Nanobody substitutions against the IgA and IgM Fc receptor

The surface covered by this nanobody is a patch of beta strands and neighboring loops, with aromatic and aliphatic side chains set among polar ones. It belongs to the Ig-like V-type domain of the high affinity immunoglobulin alpha and immunoglobulin mu Fc receptor from Pongo abelii. All structures and outcomes here are predictions from models, and none has been checked by experiment.

Target sequence: PNALKGSRLVSGEPGGAVTIQCHYAPSSVNRHQRKYWCRLGPPRWICQTIVSTNHYTHHRYRDRVALTDFPQRGLFVVRLSQLSPDDIGCYLCGIGSENNMLFLSMNLT

Starting nanobody: EVQLVESGGGVVQPGGSLRLSCVASRIDIDDSIFAWYRQTPGNQRDWLATIMFDGRAYYADSVKGRFTVSRDNAKNTVYLQMNSLRPEDTALYYCRDVIRNYWGQGTLVTVSS

Folding the sequences together gives this model.
């Protein structure tokens, strides 16, 4: 399967914003599939969706997260604003109906 | 298909040590996160430890200081070093690819006096 590419360490300042770029192979399948960004943590270690292309945004992130897909470039972008220490953690960006296929893991500091 | 195969379980006296191995096939482990769990009959699986792609590790309070998770990407293997074992550590131990949600078959650890 094709792996996504991008930065695995992302940092920002409190009150600021970060932009996460997730590059994918621009196949016809990848262009039309759901893109997502989700968060992992103990104890369940299940990646909870934050935002995806199927018009989903987690209520705790409303008005401060956006995902934009650029299929012609094989790229989707997540912008997270209003950063706080609570945002420090492990995240995935990926493609698929579930949060476990075609992914890139990253740490936000 | 991804396969995870645990090994290294066995019978050990209290206070002893064991090292469990989890060998992955059909994937490189470099891009994923792995966790160890254990299960006793009639109970849910308990999370023990997780190791990130960059080697950072997280532990359940019940095993901090006694268990160490590590990874050797060249050998495509994740390890759980278990020290100062107690009878309550007796369980079936599972390795999990956290992101892909694949589980191994388990390896049995018995701690008996």
């Amino acid at each position: 399967p094709n792996a996504l590419k991008g930065s695995r360490l992302v940092s920002g300042e409190p009150g600021g914003a970060v932009t996460i770029q997730c590059h994918y192979a621009p196949s016809s399948v990848n262009r039309h599939q759901r893109k997502y960004w989700c968060r992992l943590g103990p104890p369940r270690w299940i990646c909870q969706t934050i935002v995806s292309t199927n018009h989903y945004t987690h209520h705790r992130y409303r008005d401060r997260v956006a995902l934009t897909d650029f299929p012609q470039r094989g790229l989707f972008v997540v912008r997270l604003s209003q950063l706080s220490p609570d945002d420090i953690g492990c995240y995935l960006c990926g493609i698929g109906s579930e949060n476990n296929m075609l992914f890139l893991s990253m740490n936000l500091t | 298909e991804v396969q995870l195969v645990e090994s290294g379980g066995g019978v050990v006296q209290p206070g002893g040590s064991l090292r469990l191995s989890c060998v992955a096939s059909r994937i490189d482990i470099d891009d994923s996160i792995f966790a160890w769990y254990r299960q006793t009959p009639g109970n849910q699986r308990d999370w023990l430890a997780t190791i990130m792609f960059d080697g950072r590790a997280y532990y359940a309070d019940s095993v901090k200081g006694r268990f160490t998770v590590s990874r050797d990407n060249a050998k495509n293997t994740v390890y759980l070093q278990m020290n100062s074992l107690r009878p309550e550590d007796t369980a079936l131990y599972y390795c999990r690819d956290v992101i892909r949600n694949y589980w191994g078959q388990g390896t049995l650890v018995t701690v008996s006096s």

Residues are numbered sequentially along each chain, not by an antibody scheme. At the outset, the binder's Trp47, Thr50, Met52, Tyr58 and Val98 gather around the target's loop residue Trp45, while Asp31, Ile99 and Arg100 meet the target's strand residue Phe103. Every substitution is in the binder, and each mutant is made from and compared with the current lead, initially the starting nanobody.

Mutant 1. What does Phe53Tyr + Arg96His do? Result: The pair is predicted to be very harmful. In the lead, Phe53 of CDR2 lies against the target's Arg8, Ser105 and Met106, and Arg96 of CDR3 hydrogen-bonds to the backbone of the target's Arg44 and Trp45. The mutant has no reliable docked structure, and the added hydroxyl cannot be judged apart from the shorter histidine.

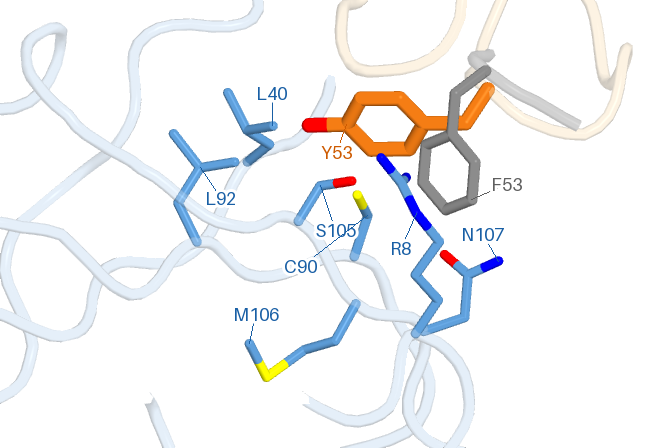
Phe53Tyr near the target's Arg8, Ser105 and Met106, with the old side chain gray, the new one orange and target residues blue. Only one of the repeated predictions is pictured each time, with dashes for its possible hydrogen bonds; the text counts only contacts that most of the models share.

Mutant 2. How does Arg96His + Ile99Leu fare? Result: Predicted affinity is far lower, and the placement is again uncertain. Leucine keeps the hydrophobic character of CDR3's Ile99, which rests on the target's Leu92 and Phe103, but branches differently. Both mutants so far share Arg96His, which suggests a cost in this setting, though neither isolates it.

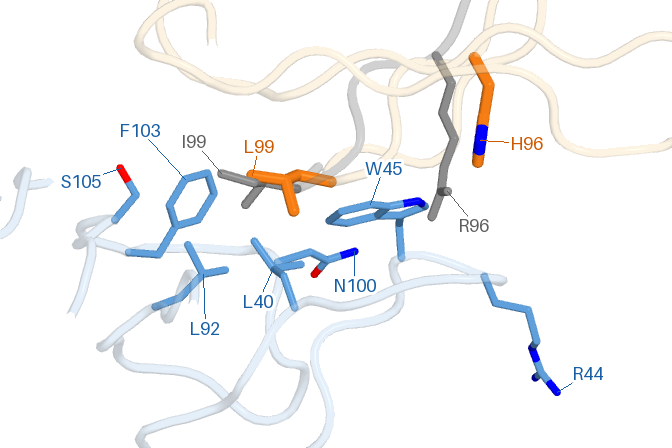
Arg96His + Ile99Leu with the target's Arg44, Trp45, Leu92 and Phe103.

Mutant 3. What follows from Met52Tyr in CDR2? Result: The mutant is predicted to bind much more weakly. The flexible Met52 fits against the target's Trp45 and Cys90, whereas tyrosine yields no trustworthy complex. A bulky, rigid ring is probably too much for this space.

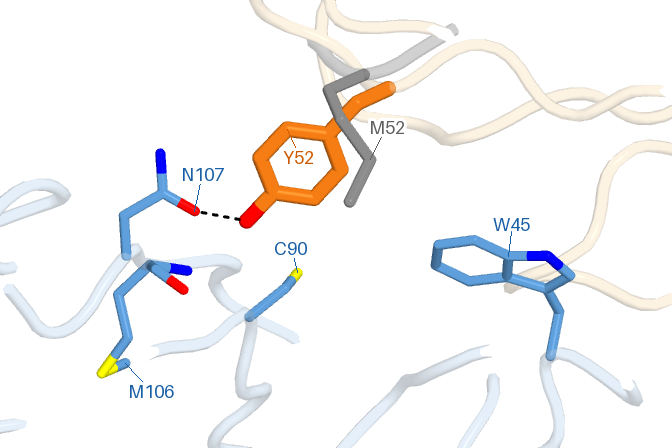
Met52Tyr beside the target's Trp45 and Cys90.

Mutant 4. What is the effect of Asp30Tyr in CDR1? Result: It is predicted to be harmless, with no real gain. Asp30 only grazes the target's Arg8, and tyrosine finds no lasting partner, so little seems at stake in this pose. The binder's Ile99 picks up the target's Asn100, but the lead stays.

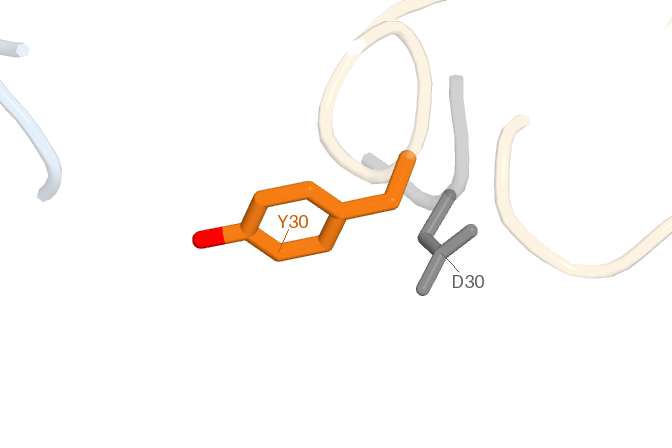
Asp30Tyr, with no target residue near enough to be drawn.

Mutant 5. How does Asp31Ser in CDR1 compare? Result: It ranks about level with the lead. Asp31 leans on the target's Phe103, while the smaller serine just brushes Ser105. The binder's Arg100 also leaves Phe103, suggesting that these contacts contribute little here.

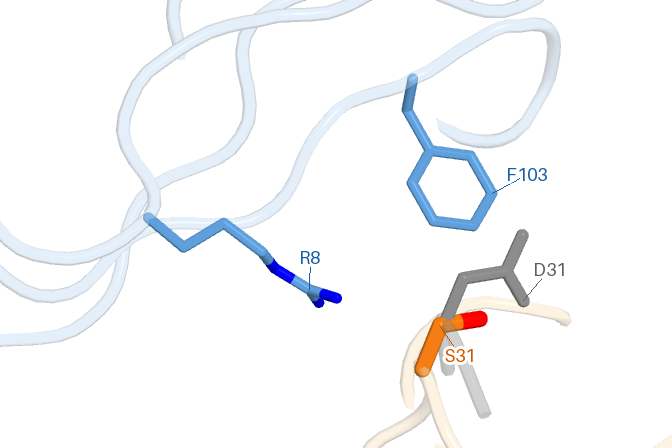
Asp31Ser near the target's Arg8 and Phe103.

Mutant 6. What does Asp54Asn in CDR2 do? Result: Predicted affinity is essentially unchanged. Asparagine keeps the size of aspartate without its charge, and a hydrogen bond to the target's Asn107 fades to a faint touch. That bond appears dispensable.

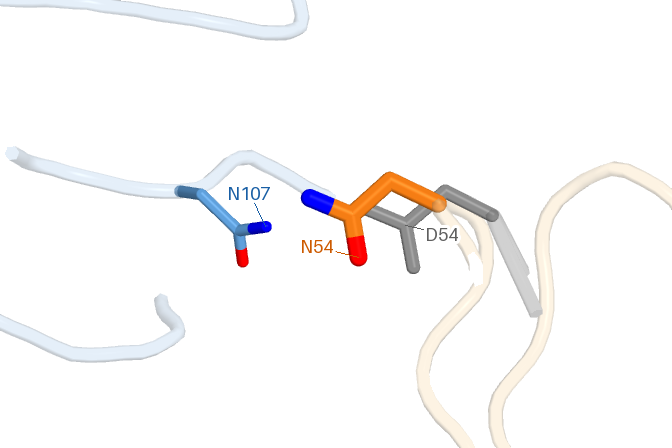
Asp54Asn next to the target's Asn107.

Mutant 7. What happens with Ile99Phe in CDR3? Result: The change is computed to be neutral. The ring keeps the target's Leu92 but trades Phe103 for Leu102, and the binder shifts. Its Ile33 reaches the target's Trp45 and its Tyr37 bonds to the target's Arg44 backbone, while Asp54 and Arg100 lose their holds on the target's Asn107 and Phe103. Gains and losses seem to cancel, and the lead is retained.

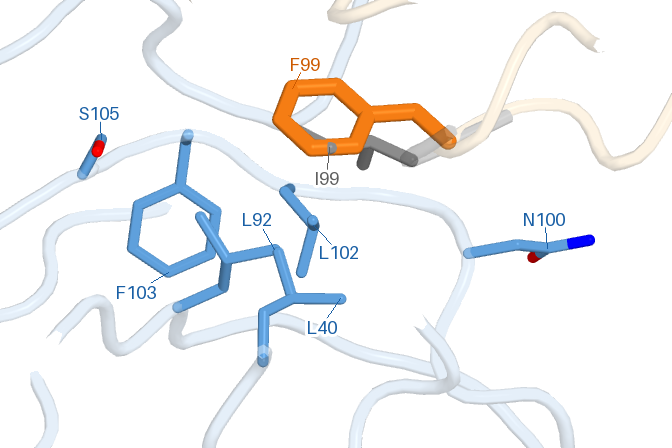
Ile99Phe among the target's Leu92, Leu102 and Phe103.

Mutant 8. How does Arg96Tyr + Arg100Ile fare? Result: The pair is computed to be unfavorable. It removes two positive charges from CDR3, one bonded to the backbone of the target's Arg44 and Trp45, the other on a side chain lying against the target's Phe103. No dependable pose emerges, and either substitution could be responsible.

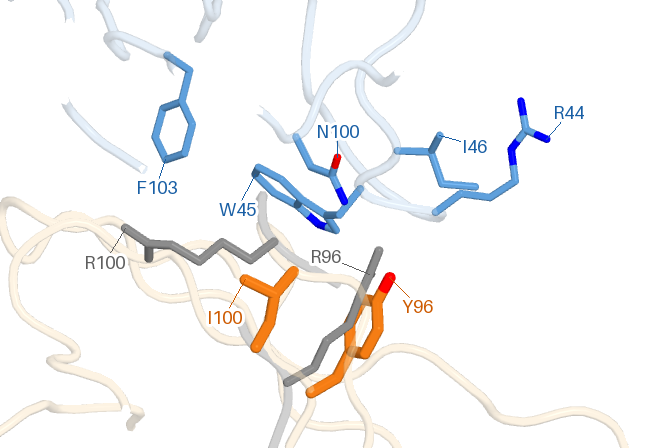
Arg96Tyr + Arg100Ile with the target's Arg44, Trp45 and Phe103.

Mutant 9. What is the effect of Val98Ile in CDR3? Result: The mutant ranks much the same as the lead. Isoleucine is beta-branched like valine and keeps its contact with the target's Trp45. The extra carbon seems tolerated, although the binder's Arg96 loses its bond to the Trp45 backbone and Arg100 slips off the target's Phe103.

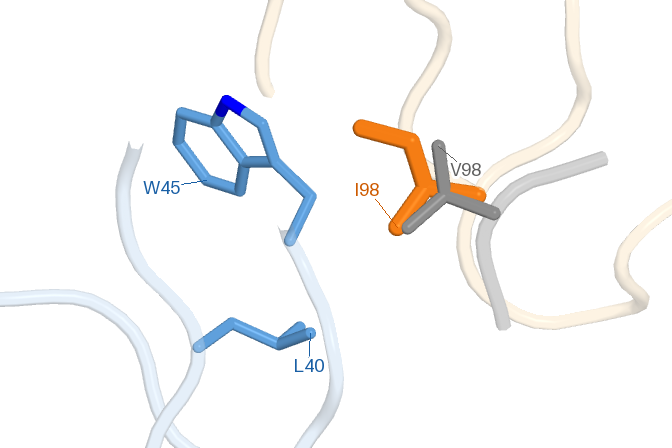
Val98Ile beside the target's Leu40 and Trp45.

Mutant 10. What follows from Thr50Asp + Arg100Lys? Result: Binding is predicted to be far weaker, with no well-defined complex. Thr50 of CDR2 both hydrogen-bonds to the target's Trp45 and nestles against it, and a carboxylate may be poorly accommodated beside that ring. Lysine keeps the charge of Arg100 but lacks its flat guanidinium group near the target's Phe103. The two effects cannot be separated.

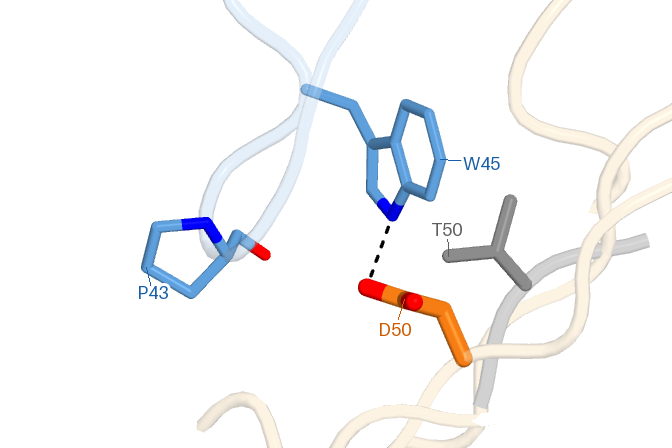
Thr50Asp near the target's Pro43 and Trp45.

Mutant 11. How does Val98Tyr compare? Result: It ranks worse. Valine sits against the target's Trp45, but with tyrosine the binder cannot be placed with confidence. The large ring may crowd a site suited to a compact side chain.

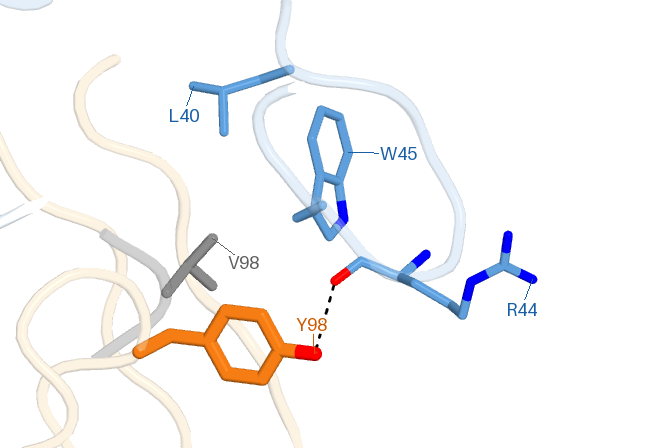
Val98Tyr with the target's Leu40, Arg44 and Trp45.

Mutant 12. What does Val98Met do? Result: This substitution is predicted to be harmful. Methionine still meets the target's Trp45, and the binder's Tyr58 gains the target's Pro42, but hydrogen bonds from Asp54 and Arg96 to the target's Asn107 and Trp45 backbone disappear. Taken together, the variants at position 98 suggest a preference for short, beta-branched shapes.

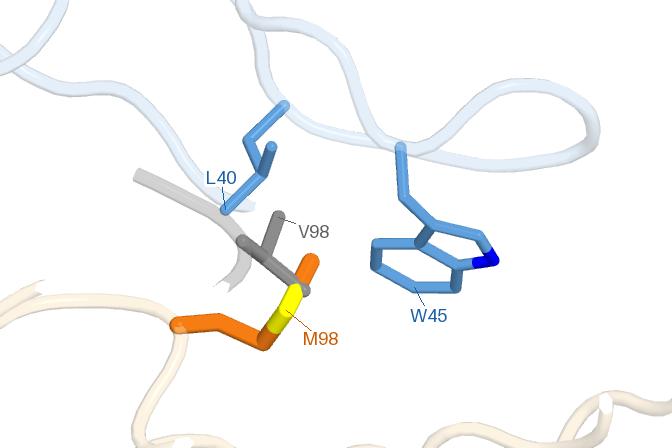
Val98Met beside the target's Leu40 and Trp45.

Mutant 13. What happens with Met52Asn? Result: The mutant is predicted to bind more tightly and becomes the current lead. Methionine's packing on the target's Trp45 and Cys90 gives way to a hydrogen bond with the target's Asn107, and the binder's Tyr58 now reaches Cys90. A small polar side chain apparently suits this spot, consistent with the poor showing of tyrosine.

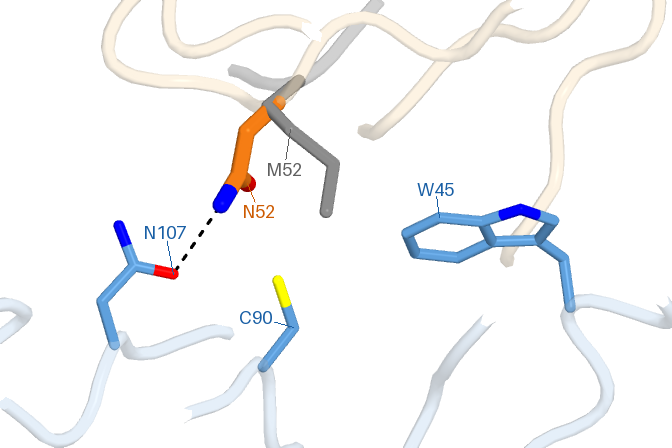
Met52Asn among the target's Trp45, Cys90 and Asn107.

Mutant 14. How does Asp30Tyr + Arg96Lys fare? Result: Predicted affinity is lower than that of the Asn52 lead. Tyr30 lies against the target's Arg8 and bonds to it through backbone, but Lys96 replaces arginine's hydrogen bonds with no steady contact. The binder's Ile33, Phe53 and Ile99 gain packing, while its Asp31 loses a backbone bond to Arg8 and its framework Trp47 leaves the target's Pro42 and Pro43. Asp30Tyr alone was neutral earlier, which casts suspicion on lysine, although the background has changed.

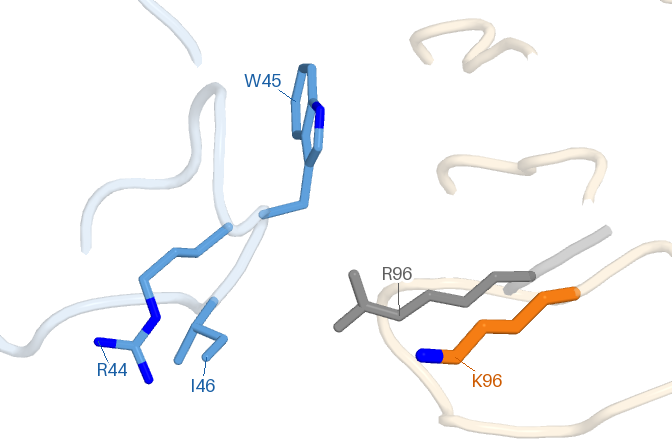
Arg96Lys near the target's Arg44, Trp45 and Ile46.

Mutant 15. What is the effect of Ile33Ala + Arg96His? Result: The pair is computed to be strongly favorable and joins Asn52 in a new lead. Position 33 in CDR1 only skims the target, at Leu40 before and at Leu40 and Trp45 now, and His96 gives up arginine's backbone bonds for no stable contact. The binder settles differently: Asp30 forms a salt bridge with the target's Arg8, and Asn52 bonds to the target's Leu40 backbone and packs against Trp45. The binder's Trp47 leaves the target's Pro42 and Pro43, and Asp31 loses its backbone bond to Arg8.

Smaller side chains may make room for this arrangement, but neither substitution can take the credit alone. Arg96His also appeared in two poorly ranked mutants, so its value may depend on the residues around it.

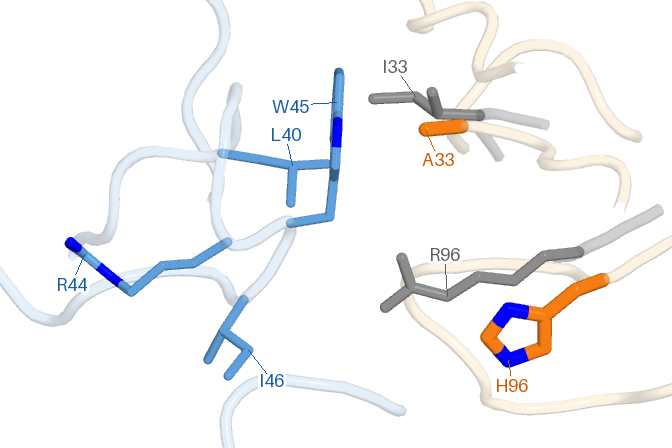
Ile33Ala + Arg96His with the target's Leu40, Arg44 and Trp45.

Mutant 16. What follows from Ala33His + Asp54Ile? Result: The mutant ranks far worse. His33 presses against the target's Leu40, Trp45 and Cys90, Ile54 moves from the target's Cys90 to Asn107, and Phe53 gains the target's Arg8. However, Asp30 loses its salt bridge, and Asn52 loses both its backbone bond and its Trp45 contact. Added bulk at either position may dislodge the lead's arrangement.

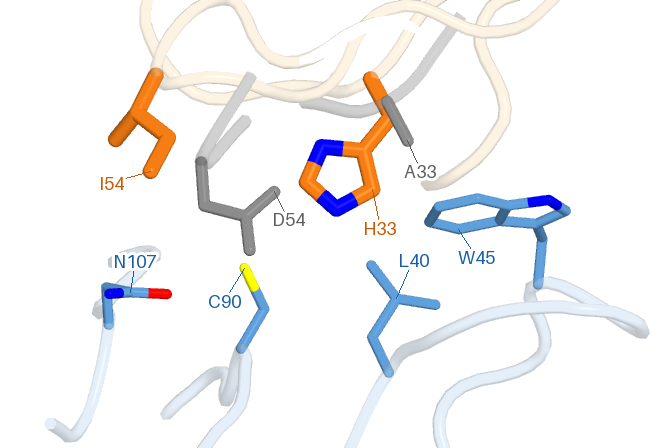
Ala33His + Asp54Ile among the target's Leu40, Trp45, Cys90 and Asn107.

Mutant 17. How does Asp54Gln compare? Result: It is predicted to be very harmful. The longer glutamine keeps aspartate's contact with the target's Cys90 and adds a hydrogen bond to the target's Asn107. Meanwhile the binder's Asn52 lets go of the target's Leu40 backbone, and Phe53 comes off the target's Leu92. Since the shorter asparagine was tolerated in the starting design, length may be the problem.

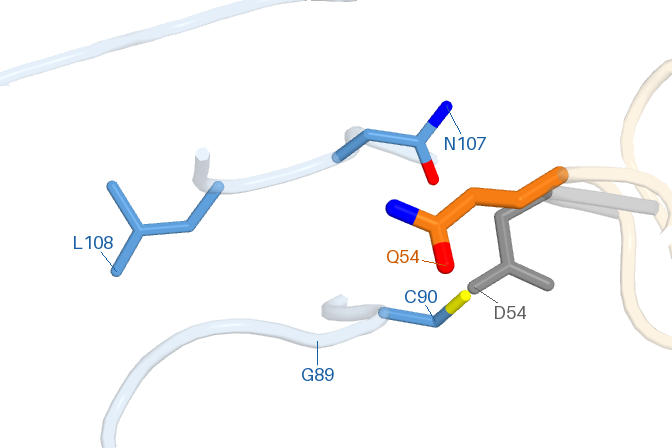
Asp54Gln beside the target's Cys90 and Asn107.

Mutant 18. What does Ile99Phe do in the current lead? Result: Predicted affinity is much lower. The ring keeps the target's Leu40, Leu92 and Phe103 and exchanges Asn100 for Ser105, while the binder's Asp54 gains a bond to the target's Asn107. Lost are Asp30's salt bridge, Asp31's contact with Phe103 and Asn52's bond to the Leu40 backbone. The same substitution was neutral in the starting design, so the newer pose seems less able to absorb a large ring.

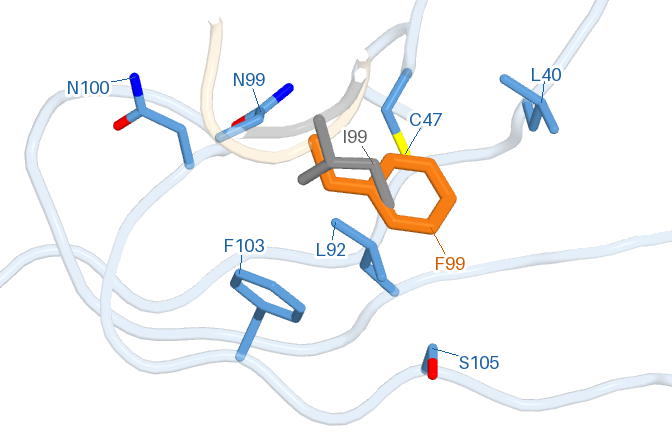
Ile99Phe among the target's Leu40, Leu92, Phe103 and Ser105.

The best design overall is mutant 15, carrying Ile33Ala + Met52Asn + Arg96His. It ranks far better than the start, and its interface is predicted with confidence.

Final nanobody: EVQLVESGGGVVQPGGSLRLSCVASRIDIDDSAFAWYRQTPGNQRDWLATINFDGRAYYADSVKGRFTVSRDNAKNTVYLQMNSLRPEDTALYYCHDVIRNYWGQGTLVTVSS

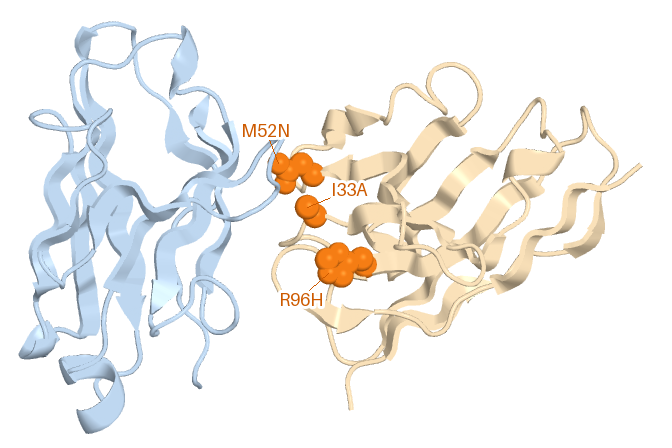
The final complex, with the target pale blue, the binder pale orange and side chains that differ from the start as orange spheres.

What does this target want from a binder? The predictions favor a close fit around the target's Trp45, supplied by the binder's Thr50, Asn52, Tyr58 and a compact, beta-branched residue at 98. They also favor hydrophobic cover for the neighboring strands, with Phe53 across the target's Cys90, Leu92 and Ser105 to Asn107, and Ile99 against the target's Leu40, Leu92 and Phe103. The binder's Asp31 and Arg100 flank Phe103.

The favored polar features are a small amide at 52 that reaches the target's Leu40 backbone, an aspartate at 30 paired with the target's Arg8, and a short side chain at 54. Ala33 and His96 are favored as a pair alongside Asn52, apparently for the pose they allow.

The predictions argue against tyrosine at 52, tyrosine or methionine at 98 and, in the final pose, glutamine at 54 or phenylalanine at 99. Above all, they discourage adding bulk for a new local contact when it costs Asn52 its bond to the target's Leu40 backbone, a loss shared by every mutant made from the final design.